A minibinder for the helix and strand edge of a BolA protein

A protein surface that places exposed backbone beside greasy side chains poses a double problem. A partner must cover the hydrocarbon while replacing the hydrogen bonds that the backbone would otherwise make with water. This site, on a bacterial BolA family transcriptional regulator, combined a leucine-bearing helix, the edge of a beta strand and several lysines.

The target sequence was: MAVSLQFVKECIEKSLPGSQVSVRDLVGDGDHLEALVVSEAFEGKGLLEQHKMVFNALGETMKADLHALKLKTYSPSQWEKTKQS

The starting minibinder, 94 residues long, was: QNYVKFTEEEEDRLISKVEKVLRKYKVSPDDVSQVMLDPKTFHVEIAESVARKVANDFINIARDLKYSLEIGIAPQSEGGGTWIAFRFRKPANQ

Co-folded model of the target and the binder:
């Protein structure tokens, strides 16, 4: 079962208000998605803890419908560093 | 081989140990991704340029916790480069 990119984006935004969320279809098949999330909620948290926060935001029903989701996460401080590199 | 879902405590312990390795080698967020594909697999992908630095430590984590670890080449995503998948799984009790 395929899940819309917009639905995934909105689900994350609802759980992590104020976050910058971009979702894309890696191979064009609707089943292999990537989400990039920048959130103040991630400041001071380890990278895998940030990932867990996003997975938790998706809930059990959404997790059952996702075929594959790849995550990249940044705090605003981490995101600013990627722009300077 | 049959695998079972990690308990929340087991997942948190694995996260803590893997995170410690990422901090030890000062791994950039640009070089790490986590994949949700299978609820019984803890799956992280590391850019090839960094993967050699962390591989032995990840192997040691799996050995110490008695988890299975599969290492492979991840499918290319947009942006190029090669990524190495590290897939941790908990074997069913025997």
């Amino acid at each position: 079962m395929a899940v819309s990119l917009q639905f995934v984006k909105e689900c994350i935004e609802k759980s992590l208000p104020g976050s910058q969320v971009s979702v894309r279809d890696l191979v064009g098949d609707g089943d292999h998605l990537e989400a990039l999330v920048v959130s103040e909620a991630f400041e001071g948290k380890g990278l895998l803890e940030q990932h867990k926060m996003v997975f938790n935001a998706l809930g059990e029903t959404m997790k059952a419908d996702l075929h594959a989701l790849k995550l990249k996460t940044y705090s605003p401080s981490q995101w600013e560093k990627t722009k300077q590199s | 081989q049959n695998y079972v879902k990690f308990t929340e405590e087991e997942e948190d312990r694995l996260i803590s140990k893997v995170e410690k390795v990422l901090r030890k080698y000062k791994v950039s967020p640009d070089d790490v991704s986590q994949v949700m594909l299978d609820p019984k697999t803890f799956h992280v992908e590391i850019a090839e340029s960094v993967a050699r630095k962390v591989a032995n430590d990840f192997i040691n984590i799996a050995r110490d916790l008695k988890y299975s670890l599969e290492i492979g080449i991840a499918p290319q995503s947009e942006g190029g480069g090669t990524w190495i998948a590290f897939r941790f799984r908990k074997p069913a009790n025997q």

All structures and outcomes here were computed, so they reflect a model's estimate of binding and not a measurement.

In the starting complex, the binder's first helix laid I15 and V18 against target L48, while binder E19 hydrogen-bonded to the backbone of target L47 and L48. The binder's first strand paired with the target's strand edge, Q34 and M36 making backbone hydrogen bonds to target L71 and L69, respectively. Each step applied one or two swaps in the binder to the best design so far.

The first step combined D12->Q with Q34->Y, and by the model the result was far less likely to bind. Binder D12 had formed a salt bridge with target K52, while Q34 had hydrogen-bonded to target H51 and rested against F55. The variant could not be placed on the target with confidence. Loss of the charge, crowding by the tyrosine ring or both may have been responsible. The starting design stayed.

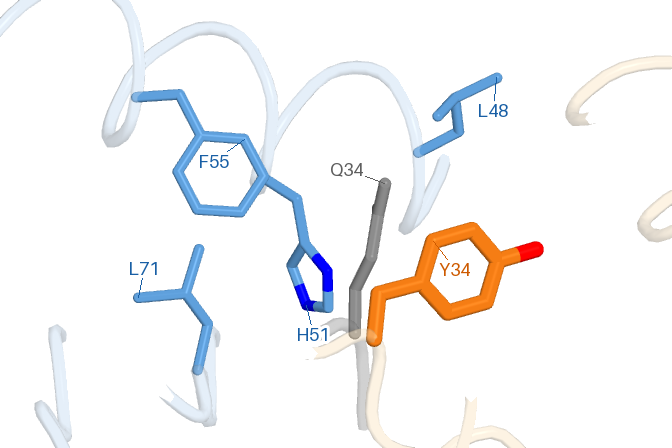
The Q34->Y swap, with the old side chain in gray, the new one in orange and target L48, H51, F55 and L71 in blue. Dashes in these pictures mark polar contacts in a single prediction; the discussion ignores those that don't recur across predictions.

V18->I and S77->Y together made the design more likely to bind, by the model. Isoleucine kept the helix contact with target L48. In a binder loop, S77 had found no steady partner, whereas tyrosine reached target L26 and V27. Covering that additional hydrophobic patch was a plausible source of the gain, although neither swap was tested alone. Both were carried forward.

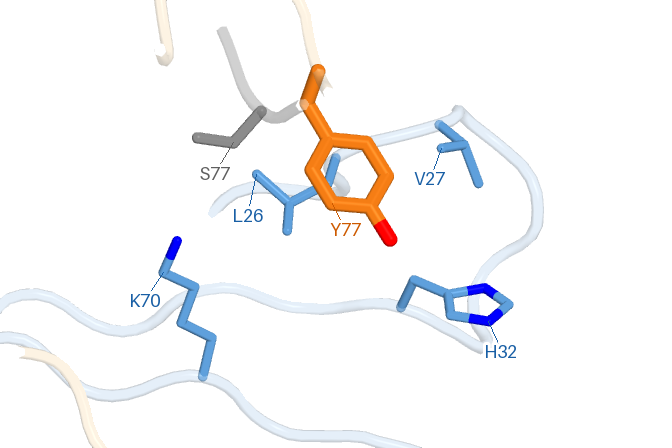
The S77->Y swap beside target L26, V27, H32 and K70.

With I15->V and E19->V, predicted binding became far less likely. Both valines still touched target L48, but V19 could not replace the glutamate's hydrogen bonds, which in the best design so far reached the backbone of target L47, L48 and E49. These residues began a helix, where free amide groups typically welcome a carboxylate cap. Losing that cap probably mattered, though the smaller residue at binder position 15 may have contributed. Contacts with target A68, Q78 and T82 also lapsed, and the pair was dropped.

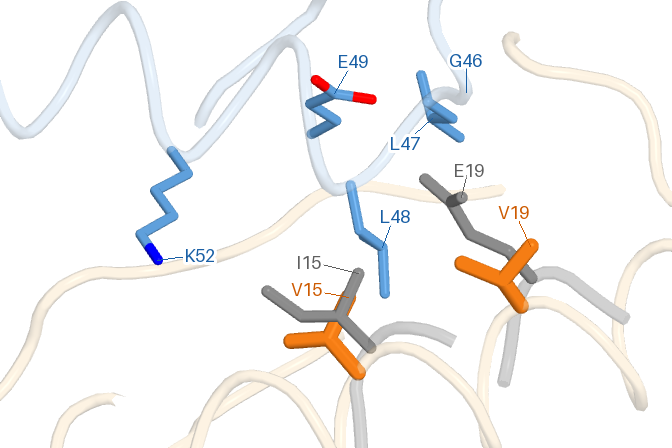
The E19->V and I15->V swaps with target G46, L47, L48, E49 and K52.

E19->D, made alone, gave a design the model judged more likely to bind. Aspartate kept the same hydrogen bonds to the target backbone with a side chain one methylene shorter. Meanwhile binder I15 gained contact with target E49 and K52, and binder L22 met target L47. The shorter, less flexible cap may have let the two helices settle closer together. D19 was retained.

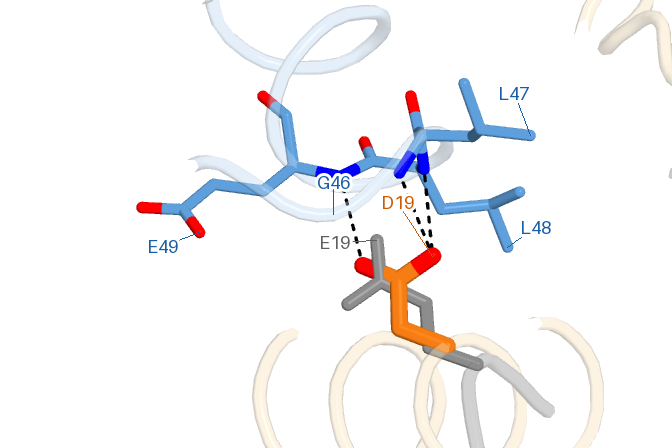
The E19->D swap beside target G46, L47, L48 and E49.

The pair I18->A and Y77->F left the modelled likelihood of binding about the same. Alanine only grazed target L48, but binder L22 and V44 now touched that leucine, perhaps compensating. Phenylalanine kept target L26 and V27 and added H32, suggesting that the ring mattered more than the hydroxyl. Elsewhere, hydrogen bonds to target H51 and T82 disappeared. Gains and losses may have cancelled, and neither swap was kept.

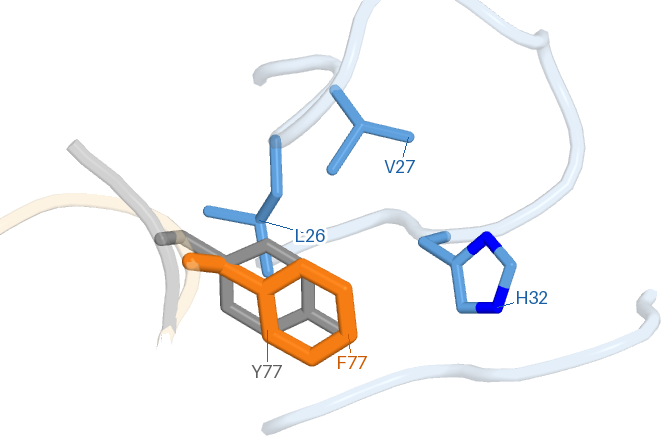
The Y77->F swap with target L26, V27 and H32.

After E8->Y and D30->T, the design was about as likely to bind as before, by the model. Binder position 8 exchanged a salt bridge with target K52 for a glancing contact with target E60. T30 preserved the hydrogen bonds to target K72 and Y74 but lost hold of T82. The lost contacts appeared dispensable, possibly in part because binder D12 also served target K52. The best design so far kept E8 and D30.

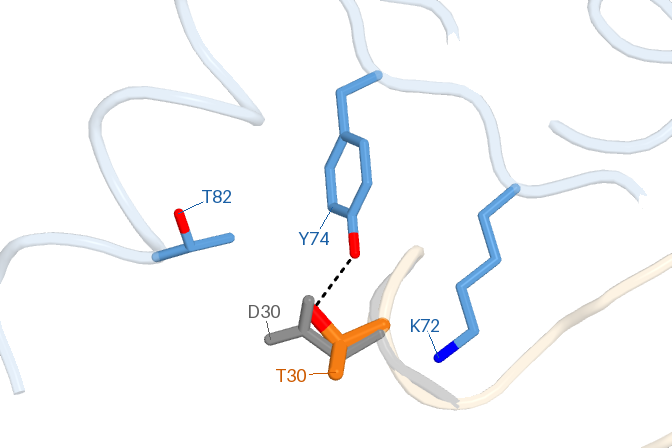
The D30->T swap near target K72, Y74 and T82.

Next came S33->A with L37->M, which the model rated more likely to bind. Alanine stayed against target K70 but gave up serine's hydrogen bond to the backbone of target L71. Methionine touched target A68, where leucine had touched both H67 and A68. The contacts did not explain the gain, though a partly buried hydroxyl can cost more to strip of water than its hydrogen bond repays. Both swaps entered the best design so far.

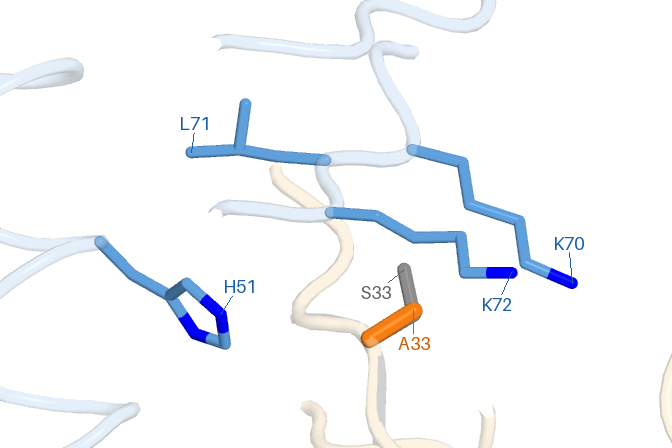
The S33->A swap with target H51, K70, L71 and K72.

V35->A on its own made binding less likely in the model. Valine, in the binder's pairing strand, had lain against target K70; alanine merely brushed target L69, and binder D30 lost its packing against target T82. Valine both favors strand geometry and can cover the hydrocarbon stem of a lysine, and either property could account for the difference. V35 stayed.

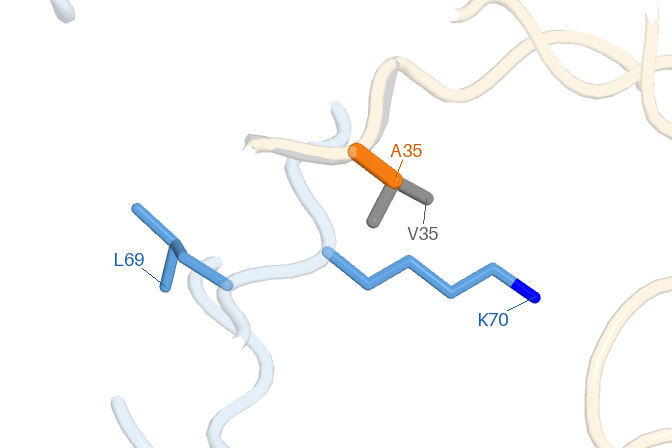
The V35->A swap beside target L69 and K70.

M37->A made no appreciable difference to how likely the design was to bind, by the model. Either side chain in this binder loop touched target A68, so methionine's extra length apparently added little. That hinted, without proof, that the earlier paired gain owed more to A33 or to the removal of leucine than to methionine itself. M37 remained.

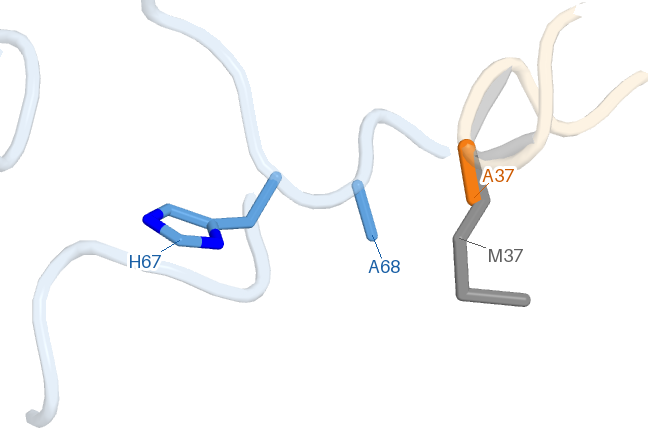
The M37->A swap near target H67 and A68.

The variant bearing Q34->M and Y77->W was predicted to be less likely to bind. Methionine preserved the backbone pairing with target L71 and the contacts with H51 and F55, but not the hydrogen bond to H51. Tryptophan touched target L26 and H32 while leaving V27. The H51 bond had vanished once before without a net penalty, so its loss could not simply be blamed, and the larger ring may have fitted less well. Both swaps were set aside.

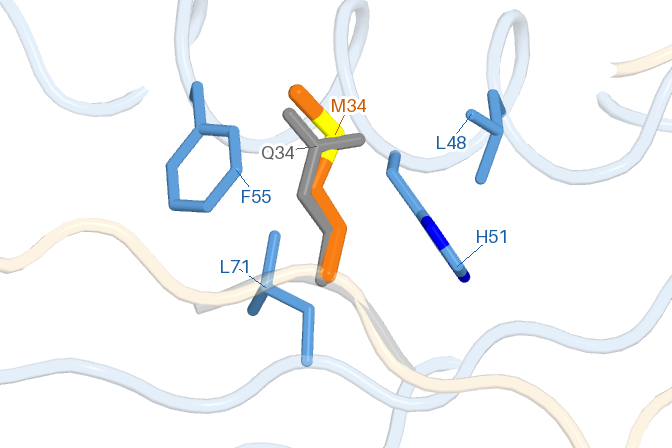
The Q34->M swap with target L48, H51, F55 and L71.

When D19->L was paired with D30->Y, the model found binding far less likely. No reliable arrangement of the complex emerged. Leucine resembles aspartate in shape, but its side chain could not accept hydrogen bonds from the start of the target helix. Tyrosine added bulk where binder D30 had bonded to target K72, Y74 and T82. The result agreed with a need for the cap without isolating it, and both aspartates stayed.

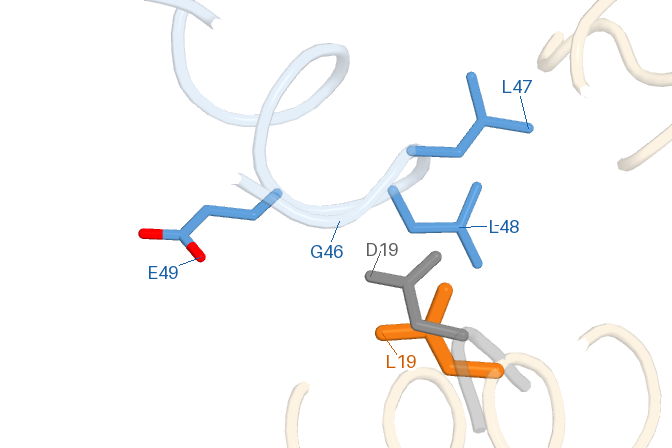
The D19->L swap with target G46, L47, L48 and E49.

S28->V left the design neither more nor less likely to bind, by the model. Serine and valine alike made only marginal contact with target L47. This binder loop position seemed too peripheral for added hydrocarbon to bury anything useful, and the serine was kept.

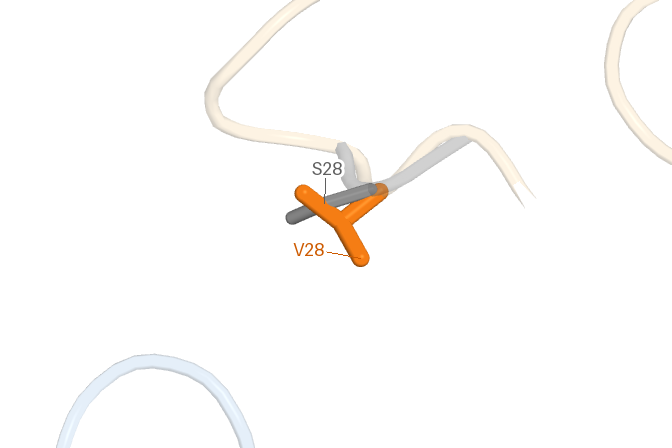
The S28->V swap, with no target residue near enough to be drawn.

V32->Y together with W83->R produced a design far less likely to bind, according to the model. Binder V32 had touched target L47, and tyrosine spread onto L48 and H51 as well, while binder I15 lost target E49 and K52, as though the ring had wedged the helices apart. Binder W83 had rested against target K72, whereas arginine brought a positive charge close to target K70 and K72. Crowding and repulsion were both plausible causes, and neither swap survived.

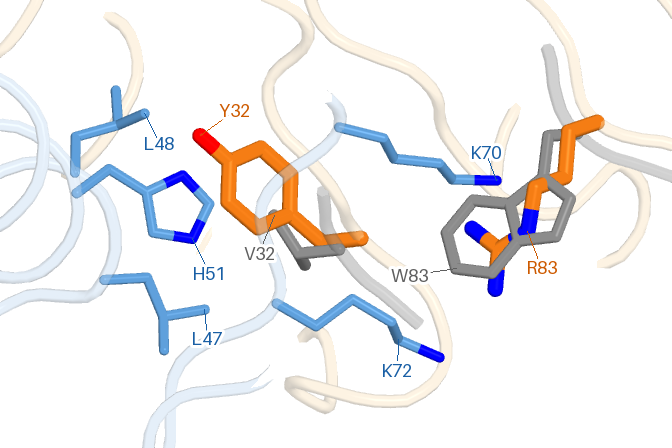
The V32->Y and W83->R swaps with target L47, L48, H51, K70 and K72.

For F42->L and D64->N, the computed chance of binding was essentially unchanged. Leucine scarcely reached target L48, which the phenylalanine had contacted, and binder position 64 had no lasting target contact in either form. Other binder side chains around target L48 probably made the ring expendable. The best design so far stood.

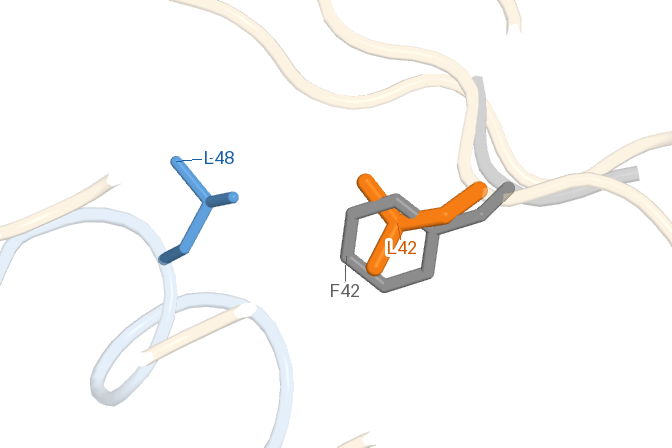
The F42->L swap beside target L48.

D19->E and A33->S restored two starting residues and, by the model, made binding far less likely. Glutamate still capped the target helix, and serine regained its hydrogen bond to target L71. However, binder I15 lost target E49, binder L22 lost target L47, and binder D30 no longer nestled against target T82. Close fit thus seemed to matter more than an added hydrogen bond, consistent with the earlier gain from aspartate alone. D19 and A33 were kept.

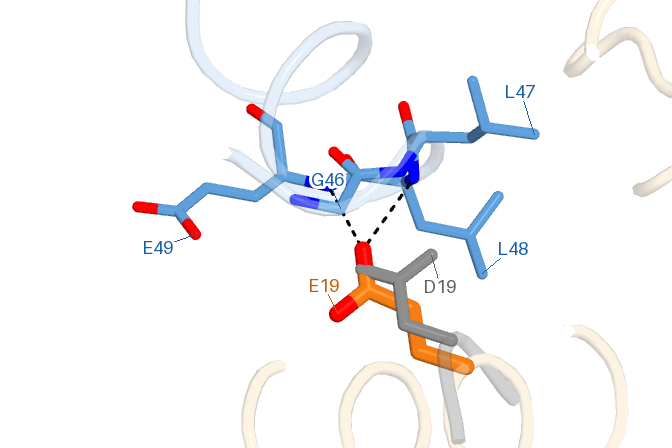
The D19->E swap near target G46, L47, L48 and E49.

A step combining P29->H and M37->S left the design far less likely to bind in the prediction. Histidine kept proline's contacts with target L47, Y74 and Q78 and added hydrogen bonds to Q78 and the T73 backbone, while serine still touched target A68. These contacts did not account for the drop. Since binder position 37 had tolerated alanine, the loss of proline's loop rigidity was a reasonable suspect, though serine's polarity could not be excluded. The pair was discarded.

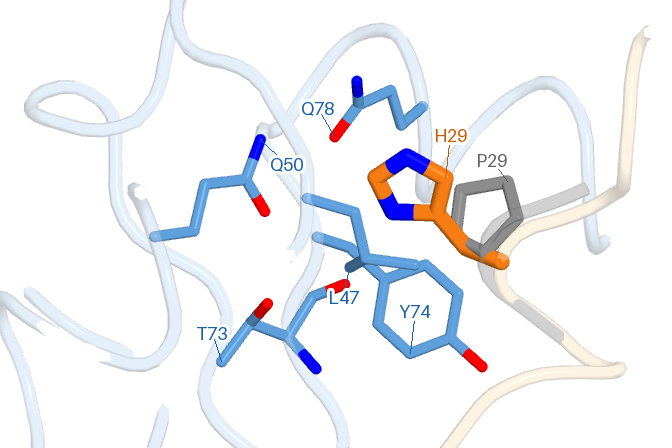
The P29->H swap with target L47, Q50, T73, Y74 and Q78.

With I18->L, the model saw binding as about equally likely. Leucine lay against target L48 as isoleucine had, and binder L22 also came into contact with it. The position appeared indifferent to side-chain branching, and I18 stayed.

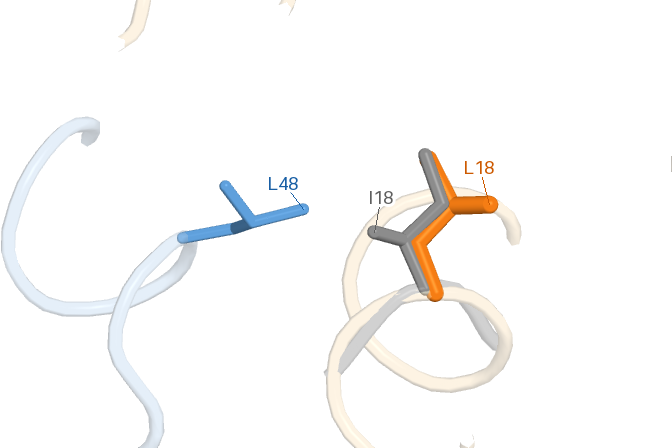
The I18->L swap beside target L48.

The best design overall carried V18->I, E19->D, S33->A, L37->M and S77->Y. By the model it was far more likely to bind than the start, and its interface was predicted with confidence.

Its sequence was: QNYVKFTEEEEDRLISKIDKVLRKYKVSPDDVAQVMMDPKTFHVEIAESVARKVANDFINIARDLKYSLEIGIAPQYEGGGTWIAFRFRKPANQ

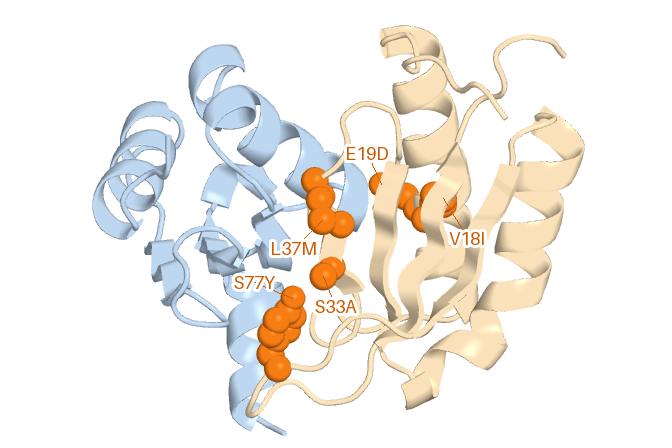
The whole final complex, with the target in pale blue, the binder in pale orange and the side chains that differ from the start as orange spheres.

The predictions favored a binder that capped the target helix at L47 to E49 with a short carboxylate. At binder position 19, aspartate outranked glutamate despite lying near the negative charge of target E49, and both variants with a hydrophobic residue there fared far worse, each alongside a second swap. Around the cap, binder I15, I18, L22, V32, F42 and V44 covered target L47 and L48, with some latitude at positions 18 and 42.

Along the strand edge, the favored binder paired its backbone through Q34 and M36 and held valine rather than alanine at position 35, against target K70. Evidence from paired swaps also pointed to alanine at binder position 33, proline at 29, and tyrosine or phenylalanine at 77 over target L26 and V27. Binder positions 8, 28 and 64 appeared permissive. With the same caution about pairs, the predictions argued against removing the cap, placing bulky rings at binder positions 32 or 34, and bringing positive charge toward target K70 and K72.